# A minibinder interface on the restriction enzyme EcoRV

The surface of EcoRV that this binder covers consists of an exposed β-strand, a largely hydrophobic helical face beside it, and a loop and short helix on its other side, with charged residues around the rim. The target is a bacterial type II restriction enzyme, and the binder is a miniprotein of 67 residues. All structures and effects described here are computed predictions, assessed at the interface, and none is measured.

Target sequence: MSLRSDLINALYDENQKYDVCGIISAEGKIYPLGSDTKVLSTIFELFSRPIINKIAEKHGYIVEEPKQQNHYPDFTLYKPSEPNKKIAIDIKTTYTNKENEKIKFTLGGYTSFIRNNTKNIVYPFDQYIAHWIIGYVYTRVATRKSSLKTYNINELNEIPKPYKGVKVFLQDKWVIAGDLAGSGNTTNIGSIHAHYKDFVEGKGIFDSEDEFLDYWRNYERTSQLRNDKYNNISEYRNWIYRGRK

Starting binder sequence: MSDDPVEFDGNDPEWQAAIREHLEEAKPYNAFFLVPLEYEPNAEGGKRKIKRVLLIPIPPRYLRRLQ

Predicted complex (target, then binder):
């Protein structure tokens, strides 16, 4: 069983078992989860860490997390004997308001390490042979008790949860990358805008990782500049056909 | 203290005391995500008692992200 297959299976299995209900303080007070996406993304990151560490150790991989702010990826996996075959893992979270809506993620910056080998990355970009996204999707649940009400240890089933229907996938970044920047943060790569199934099955828009990299290495940050070059995959392919003009 | 999740067995009649003891000893962590793993069969009135619960330590750097 490969590292990737074991990790996918472990993520699926553990995601079925665990349903975080709250936060308990050292003083024994139990708080409900806030509905902010930052809360849910933190849960999924911390939930994924022990799974990644366990599966990596099983396959003889070292796992490293960034020591510096704003450094990619969340996890670097490699064998000491193969330092130029590193695997990057990033954890991303998004939500829907109803089940089966189309989803999208932001997949990290295009102005850093894909354009400059050592910028904002734990190891030089060329030492990585794979870039995996662990994606979490949840359905938001409105709760009237998302304030700072506290609960006792014997009230756990009464705590309202601001989410349901958590789904997880693992996929290559280039396979699920889209051709538009992320909404709100125009320096980040946007994913495809599609259903969960499409991320699992890898139904993306790029023909190869090389095409993905070339697209985002040459993507202009302003619509003014893109209008003279390309705004999407179709225009990019025309731009290539015309000799990058 | 390890970053690993710690599980408590609800079949132990002292499990609530064991959790409180663990929290008192849980330096440097000040907070944990709480995961019910298994409930006793449903009682009338809808309240369910926990048989197994998991605590996931929250590193201090993540606490700033939550507030």

Each trial makes one or more mutations in the template, the best design up to that point, and is compared with it. Mutations always refer to the binder.

## The central strand and its flanks

In the starting design, the binder's second strand pairs with the target's exposed strand, through backbone hydrogen bonds from Phe32 to target Ile24 and from Leu34 to target Cys21 and Gly22. Between them, binder Phe33 faces the helical patch formed by target Thr42, Ile43 and Leu46.

The first trial introduces p.Leu34Phe, and there is reason to expect that it makes binding weaker. Leu34 packs against target Cys21, Ile30 and Leu156. Phenylalanine retains these contacts and the backbone bonds and adds target Ile24 and Ile153, while binder Tyr39 loses target Asn157. The contacts do not clearly explain the decline, but they show that touching more residues need not mean a better fit.

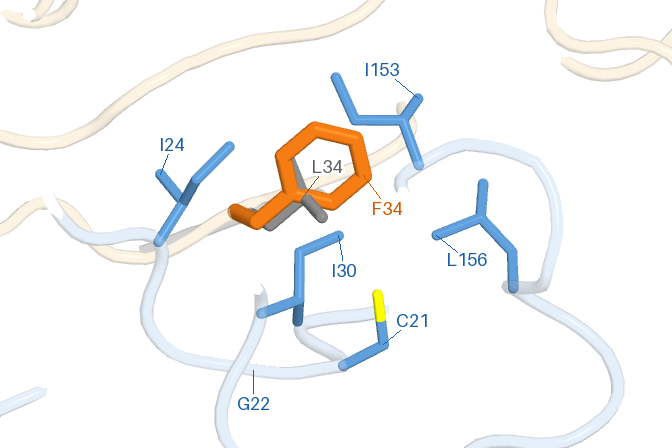
Binder p.Leu34Phe near target Cys21, Ile24, Ile30 and Leu156, with the old side chain in gray, the new one in orange and target residues in blue. The close-ups each come from a single predicted structure, whose polar contacts are dashed; the discussion ignores those that don't recur across predictions.

If the binder takes on p.Ala31Val, p.Phe33Val, p.Ile58Lys and p.Leu66Phe, its engagement will likely be severely impaired. No reliable bound arrangement emerges. In the template, Phe33, Ile58 and Leu66 together cover the target's helical face, while Ala31 only grazes its strand. Shrinking the ring and placing a charge where Ile58 meets target Ile23 and Leu46 could both spoil this nonpolar cover, although the four effects cannot be separated.

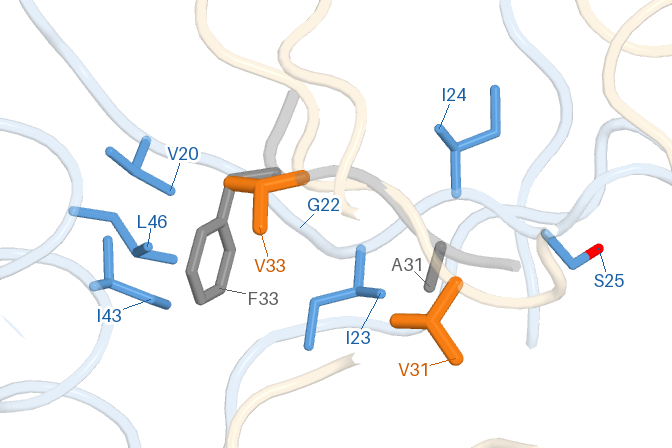
Binder p.Phe33Val and p.Ala31Val near target Val20, Ile23, Ile24 and Leu46.

A binder carrying p.Val35Ile, p.Leu37Phe, p.Tyr39Ala and p.Ile58Val is predicted to underperform the template by a wide margin. Its placement is too uncertain to supply new contacts. Val35 and Leu37 originally share target Tyr18, so enlarging both may crowd it. The other mutations trim side chains that rest on target Asn157 and on target Ile23 and Leu46.

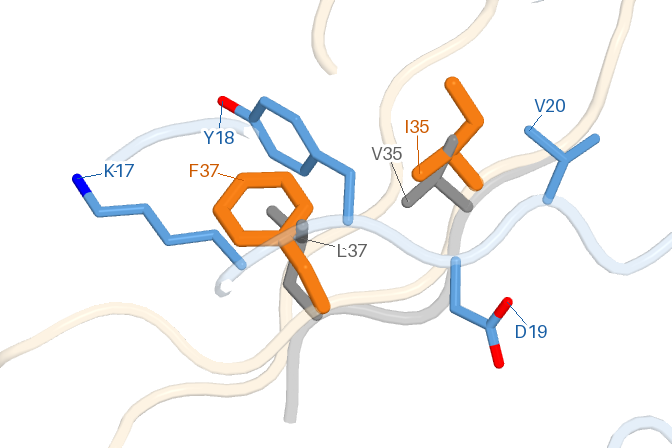
Binder p.Val35Ile and p.Leu37Phe near target Tyr18, Asp19 and Val20.

If we introduce p.Phe32Glu, p.Lys47Arg and p.Tyr62Arg, we should expect much looser binding. Again the complex cannot be modelled with confidence. Arginine could in principle preserve the salt bridge from Lys47 to target Glu158. The likelier liabilities are the charges replacing Phe32, which lies on target Ile24, and Tyr62, which lies on target Thr42 and Leu46.

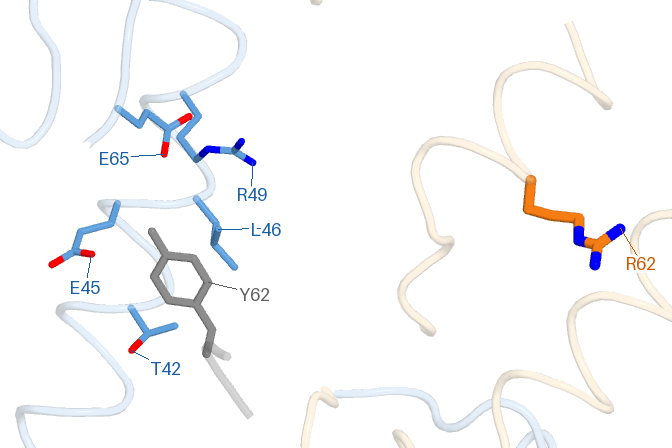
Binder p.Tyr62Arg, laid onto the earlier design's pose, near target Thr42, Glu45, Leu46 and Arg49.

There is reason to expect that p.Leu23Phe, p.Phe33Tyr and p.Leu34Ala together make binding far weaker. The model finds no dependable pose. The set adds bulk against target Ile24, brings a hydroxyl into the hydrophobic patch, and removes most of the side chain that meets target Cys21, Ile30 and Leu156. Any of these might unsettle the paired strands.

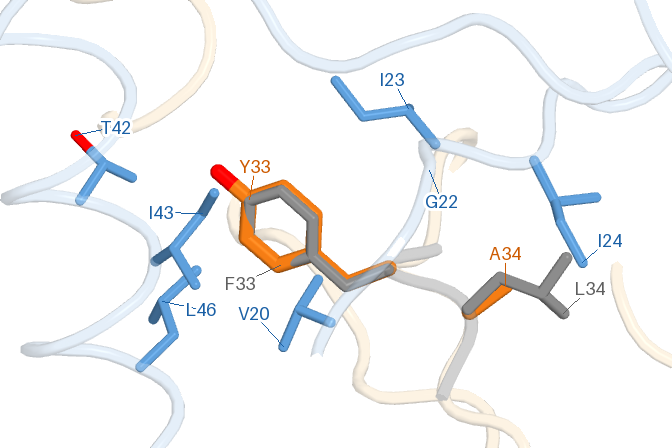
Binder p.Phe33Tyr and p.Leu34Ala near target Val20, Ile23, Ile43 and Leu46.

## The helical face and the charged rim

If the binder takes on p.Arg61Lys, its engagement will likely be preserved. Arg61, in the binder's second helix, sits close to the like charge of target Arg49, whereas lysine makes no persistent contact. Easing that apparent repulsion brings no clear benefit, perhaps because the site is exposed to solvent. The template is retained.

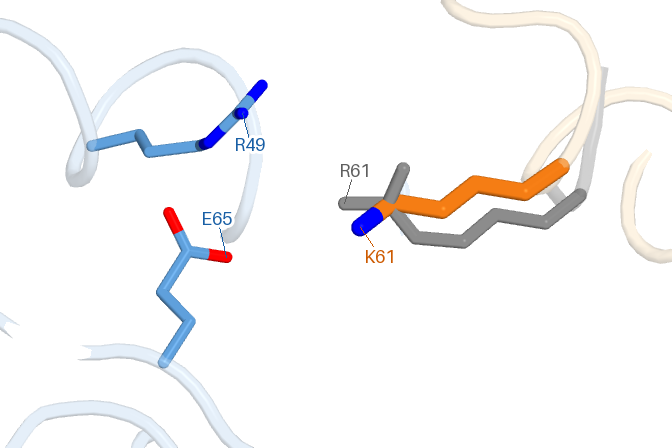
Binder p.Arg61Lys near target Arg49 and Glu65.

The variant with p.Glu24Ala, p.Phe32Tyr, p.Phe33His and p.Leu54Arg is predicted to outperform the template. Binder position 24 makes no lasting contact in either form, and Tyr32 keeps both the backbone bond and the packing with target Ile24. His33 covers most of the patch that phenylalanine occupies. On the binder's third strand, Arg54 exchanges leucine's packing on target Tyr18 for a salt bridge with target Glu14. This charge pair is a plausible source of the gain, though it is not tested alone. All four mutations enter the template.

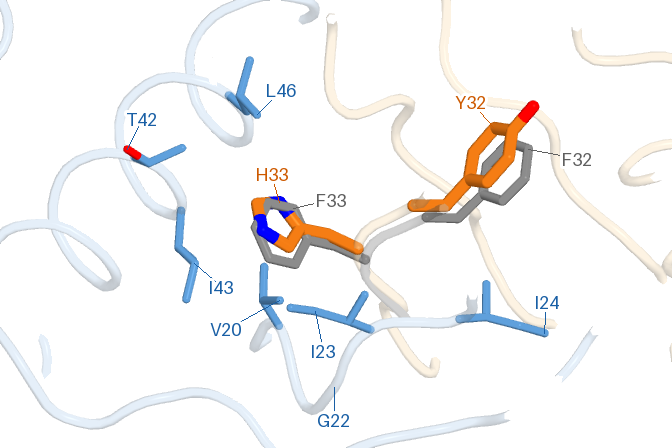
Binder p.Phe33His and p.Phe32Tyr near target Val20, Ile23, Ile24 and Leu46.

If we introduce p.Tyr32Met, p.His33Phe and p.Arg54Ala, the predicted result is looser binding. Met32 holds the backbone bond to target Ile24 but no longer packs on it, and Ala54 cannot reach target Glu14. The restored Phe33 still occupies the hydrophobic patch, without touching target Thr42. The result is consistent with a role for the ring at position 32 or the charge at position 54, but does not distinguish them.

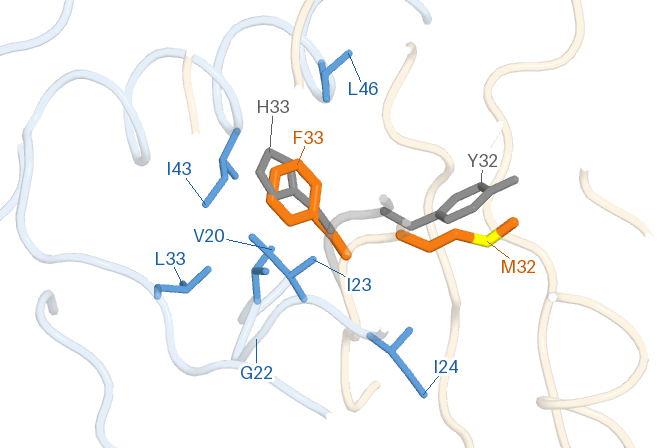
Binder p.His33Phe and p.Tyr32Met near target Val20, Ile23, Ile24 and Leu46.

## The strand pairing and its adjoining residues

There is reason to expect that p.Leu23Tyr, p.Leu34Ile, p.Pro36Lys and p.Tyr62Lys make binding neither stronger nor weaker. The pose nevertheless shifts. Ile34 gives up the backbone bonds to target Cys21 and Gly22 and faces target Val20 and Leu46. Lys36 leaves proline's site at target Cys21 and Leu156 to pair with target Glu14. Lys62 trades tyrosine's packing and hydrogen bond for a salt bridge with target Glu45, and Tyr23 adds target Ser25. Gains and losses appear to cancel, and the mutations are not kept.

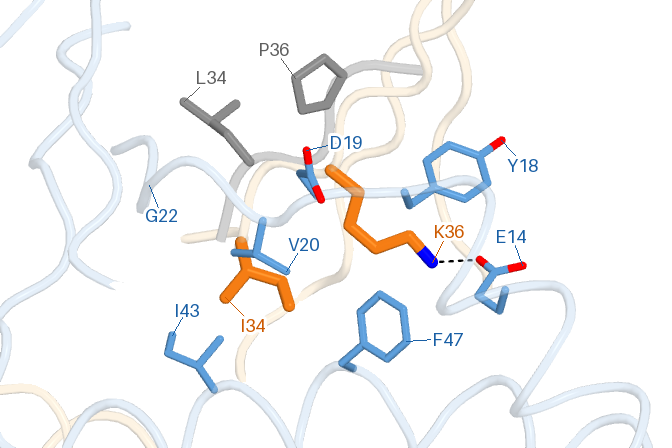
Binder p.Leu34Ile and p.Pro36Lys near target Glu14, Tyr18, Val20 and Phe47.

If the binder takes on p.Ala31Gly alone, its engagement will likely be greatly impaired. No credible pose remains, although Ala31 only brushes target Ile23, Ile24 and Ser25. So little lost contact hardly accounts for the effect. Glycine's flexibility may instead loosen the loop that leads into the pairing strand.

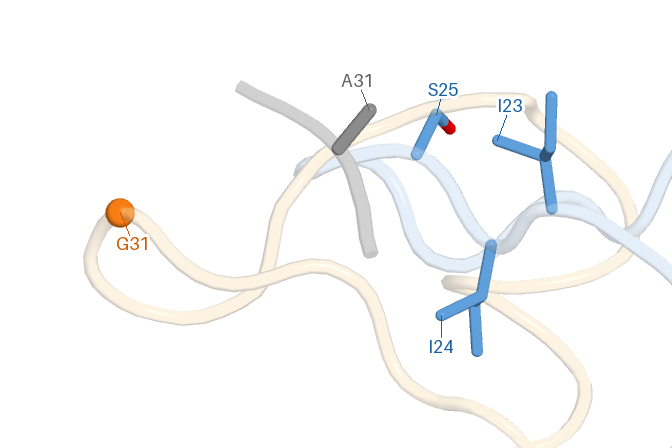
Binder p.Ala31Gly, laid onto the earlier design's pose, near target Ile23, Ile24 and Ser25.

A binder carrying p.Leu23Ile, p.Ala31Ile and p.Leu34Ile is predicted to match the template, which therefore stays. Ile23 adds target Ser25 to leucine's contacts with target Ile24 and Ala26, and Ile31 settles against target Ile23 and Ser25. Ile34 keeps the strand pairing and gains target Leu156, which binder Pro36 loses. In this combination, position 31 accommodates a larger side chain, which suggests that it need not be small.

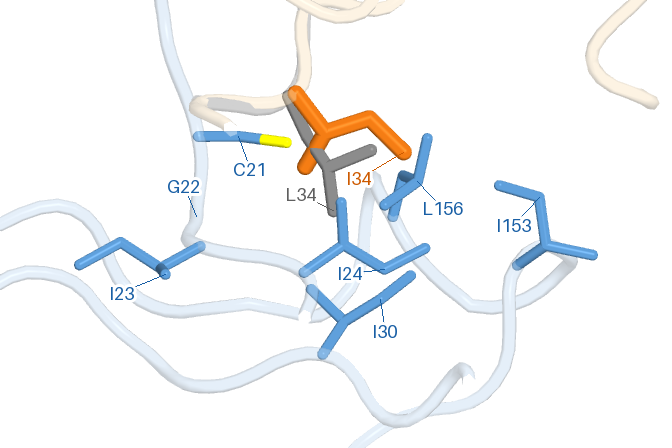
Binder p.Leu34Ile near target Cys21, Gly22, Ile24 and Leu156.

If we introduce p.Asn30Glu, p.Arg54Tyr, p.Arg61Leu and p.Arg65Gln, we should expect far looser binding. The bound position becomes uncertain. In the template, the three arginines form salt bridges with target Glu14, Glu65 and Glu45, respectively, and Asn30 bonds to target Ala26 through its backbone. Removing three positive charges while adding a negative one probably suits this acidic rim poorly.

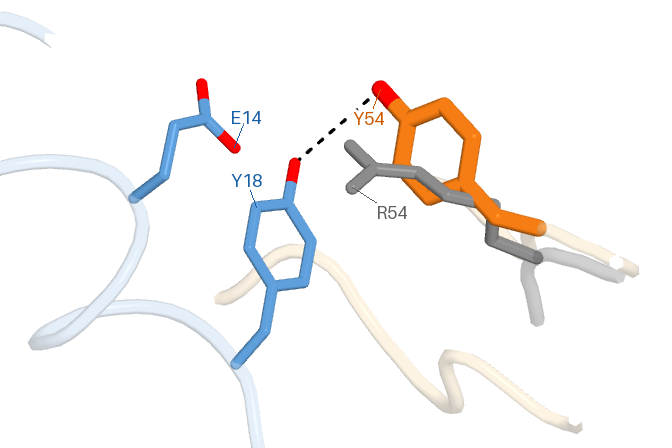
Binder p.Arg54Tyr near target Glu14 and Tyr18.

There is reason to expect that p.Val35Phe makes binding much stronger. Val35 lies on target Tyr18 and Val20, but Phe35 packs on target Cys21, Ile24, Ile30 and Leu156 and assumes the backbone bonds to target Cys21 and Gly22. In effect, the binder strand slips by one residue. Leu34 now faces target Val20, Ile43, Leu46 and Phe47, Ala31 replaces Asn30 as the partner of target Ala26, and Lys27 gains a salt bridge with target Glu27.

The ring thus occupies much the same site as in p.Leu34Phe, with the opposite outcome, so the benefit probably depends on how the surrounding residues realign. This variant becomes the template.

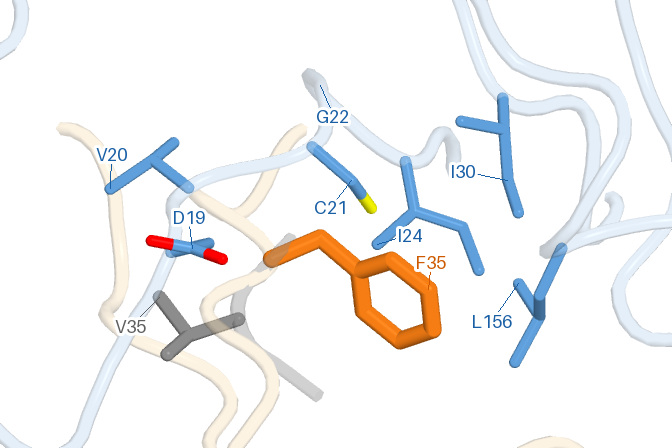
Binder p.Val35Phe near target Cys21, Gly22, Ile24, Ile30 and Leu156.

If the binder takes on p.Leu23Phe, p.Lys27Ser, p.Leu34Gln and p.Leu66Ala, its engagement will likely be severely impaired. The model offers no trustworthy complex. Serine cannot maintain the salt bridge with target Glu27, and phenylalanine adds bulk near target Ile24 and Ala26. Leu34 and Leu66 both cover target Ile43, so making one polar and truncating the other may leave the helical face poorly covered.

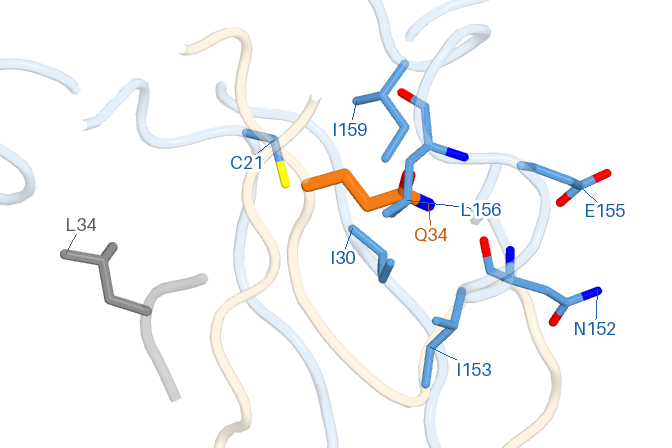
Binder p.Leu34Gln, laid onto the earlier design's pose, near target Cys21, Ile30, Ile153 and Leu156.

The variant with p.Asn30Phe, p.Phe35Val and p.Pro36Ala is predicted to outperform the template. Binder position 30 has no stable contact before or after. The restored Val35 keeps the backbone bonds to target Cys21 and Gly22, although it no longer reaches target Ile30 or Leu156, and binder Val53 now meets Leu156. Ala36 retains proline's contacts with target Tyr18 and Val20 but loses Phe47.

The shifted pairing therefore survives without the ring at position 35. Replacing proline, which lacks a backbone NH, may give a more regular strand, but that contribution is not isolated. All three mutations are carried forward.

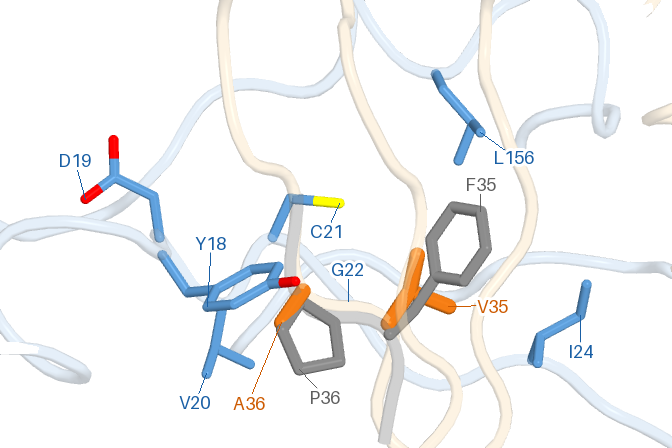
Binder p.Phe35Val and p.Pro36Ala near target Tyr18, Val20, Cys21 and Ile24.

## The flank around target Ile153 and Asn157

If we introduce p.Arg48Lys, the prediction is steady binding. Both arginine and lysine at this loop position hydrogen-bond to target Asn157 through the backbone, which probably explains why the exchange matters little. The template is unchanged.

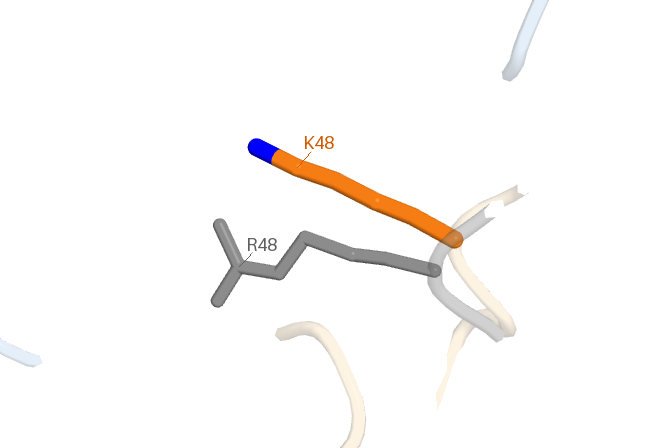
Binder p.Arg48Lys, with no target residue close enough to be drawn.

There is reason to expect that p.Arg20Leu leaves binding about as strong as before. Both residues pack on target Ile153 from the binder's first helix. The aliphatic stem of arginine seems to serve as well as leucine, and Arg20 is retained.

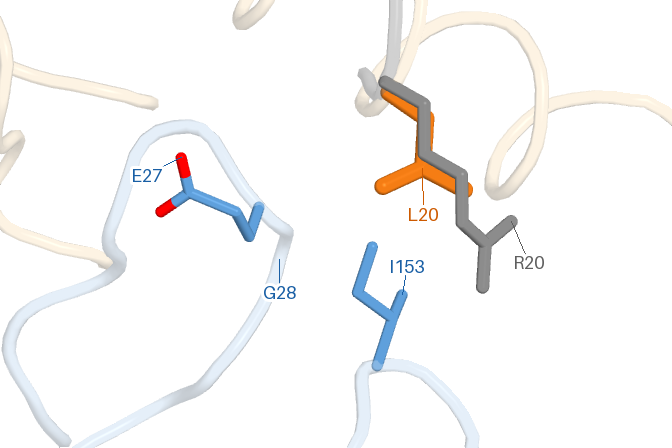
Binder p.Arg20Leu near target Glu27, Gly28 and Ile153.

If the binder takes on p.Ile19Asp, p.Tyr32Phe, p.Lys47Arg and p.Leu66Ala, its engagement will likely be greatly impaired. Phe32 preserves tyrosine's packing on target Ile23 and Ser25, and Arg47 loses only a marginal contact with target Glu158. Asp19, however, abandons target Ile153, as does the neighbouring Arg20, and Ala66 no longer reaches target Ile23, Thr42 or Ile43. Loss of nonpolar packing on both flanks is the most plausible explanation.

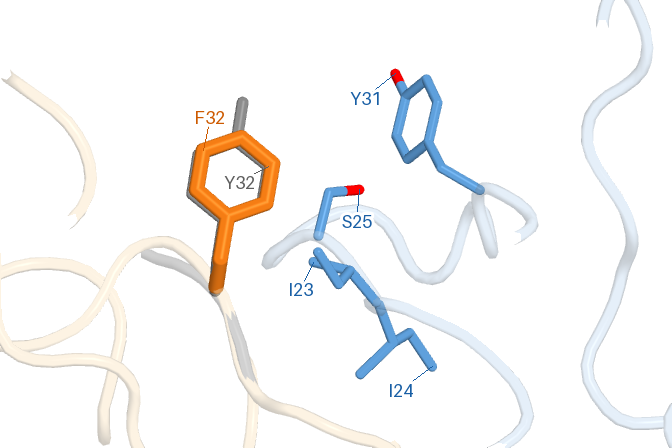
Binder p.Tyr32Phe near target Ile23, Ile24, Ser25 and Tyr31.

## The resulting interface

The best design overall carries p.Glu24Ala, p.Asn30Phe, p.Phe32Tyr, p.Phe33His, p.Pro36Ala and p.Leu54Arg, with position 35 returned to valine. It is predicted to bind far better than the starting design, and its interface is modelled with confidence.

Final binder sequence: MSDDPVEFDGNDPEWQAAIREHLAEAKPYFAYHLVALEYEPNAEGGKRKIKRVRLIPIPPRYLRRLQ

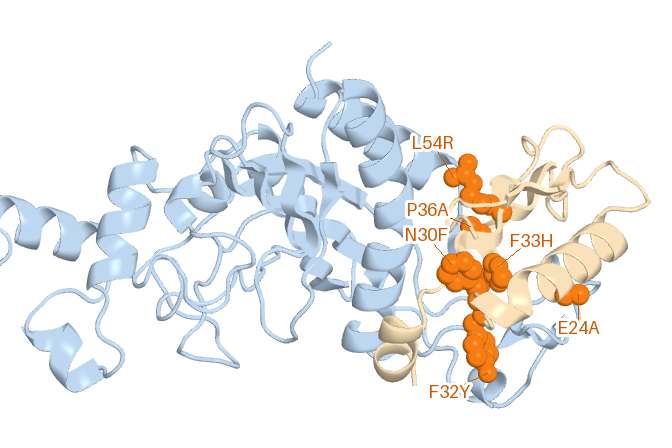
The whole final complex, with the target in pale blue, the binder in pale orange and side chains that differ from the start as orange spheres.

The predictions favor a binder that extends the target's β-sheet. Binder Ala31, His33, Val35 and Leu37 make backbone hydrogen bonds along the target from Ala26 to Asp19. Between them, Tyr32 lies on target Ile23 and Ser25, and the small Ala36 on target Tyr18 and Val20. The alignment of this strand appears to matter more than the bulk of any one side chain.

On either side, the models favor nonpolar cover. Binder Leu34, Ile58, Tyr62 and Leu66 lie on the helical face around target Ile43 and Leu46, while Trp15, Ile19, Ile50 and Val53 cover target Ile153 and Leu156. At the rim, they favor positive side chains at binder positions 27, 54 and 65, opposite target Glu27, Glu14 and Glu45. The exchanges tried at positions 20, 48 and 61 make little difference on their own.

The clearest single mutation to avoid is glycine at binder position 31, and phenylalanine at position 34 is also disfavored in the original alignment. On the less direct evidence of combined mutations, the predictions also argue against putting charged or polar residues at positions 19, 34 and 58, truncating Leu66, or removing the rim arginines together.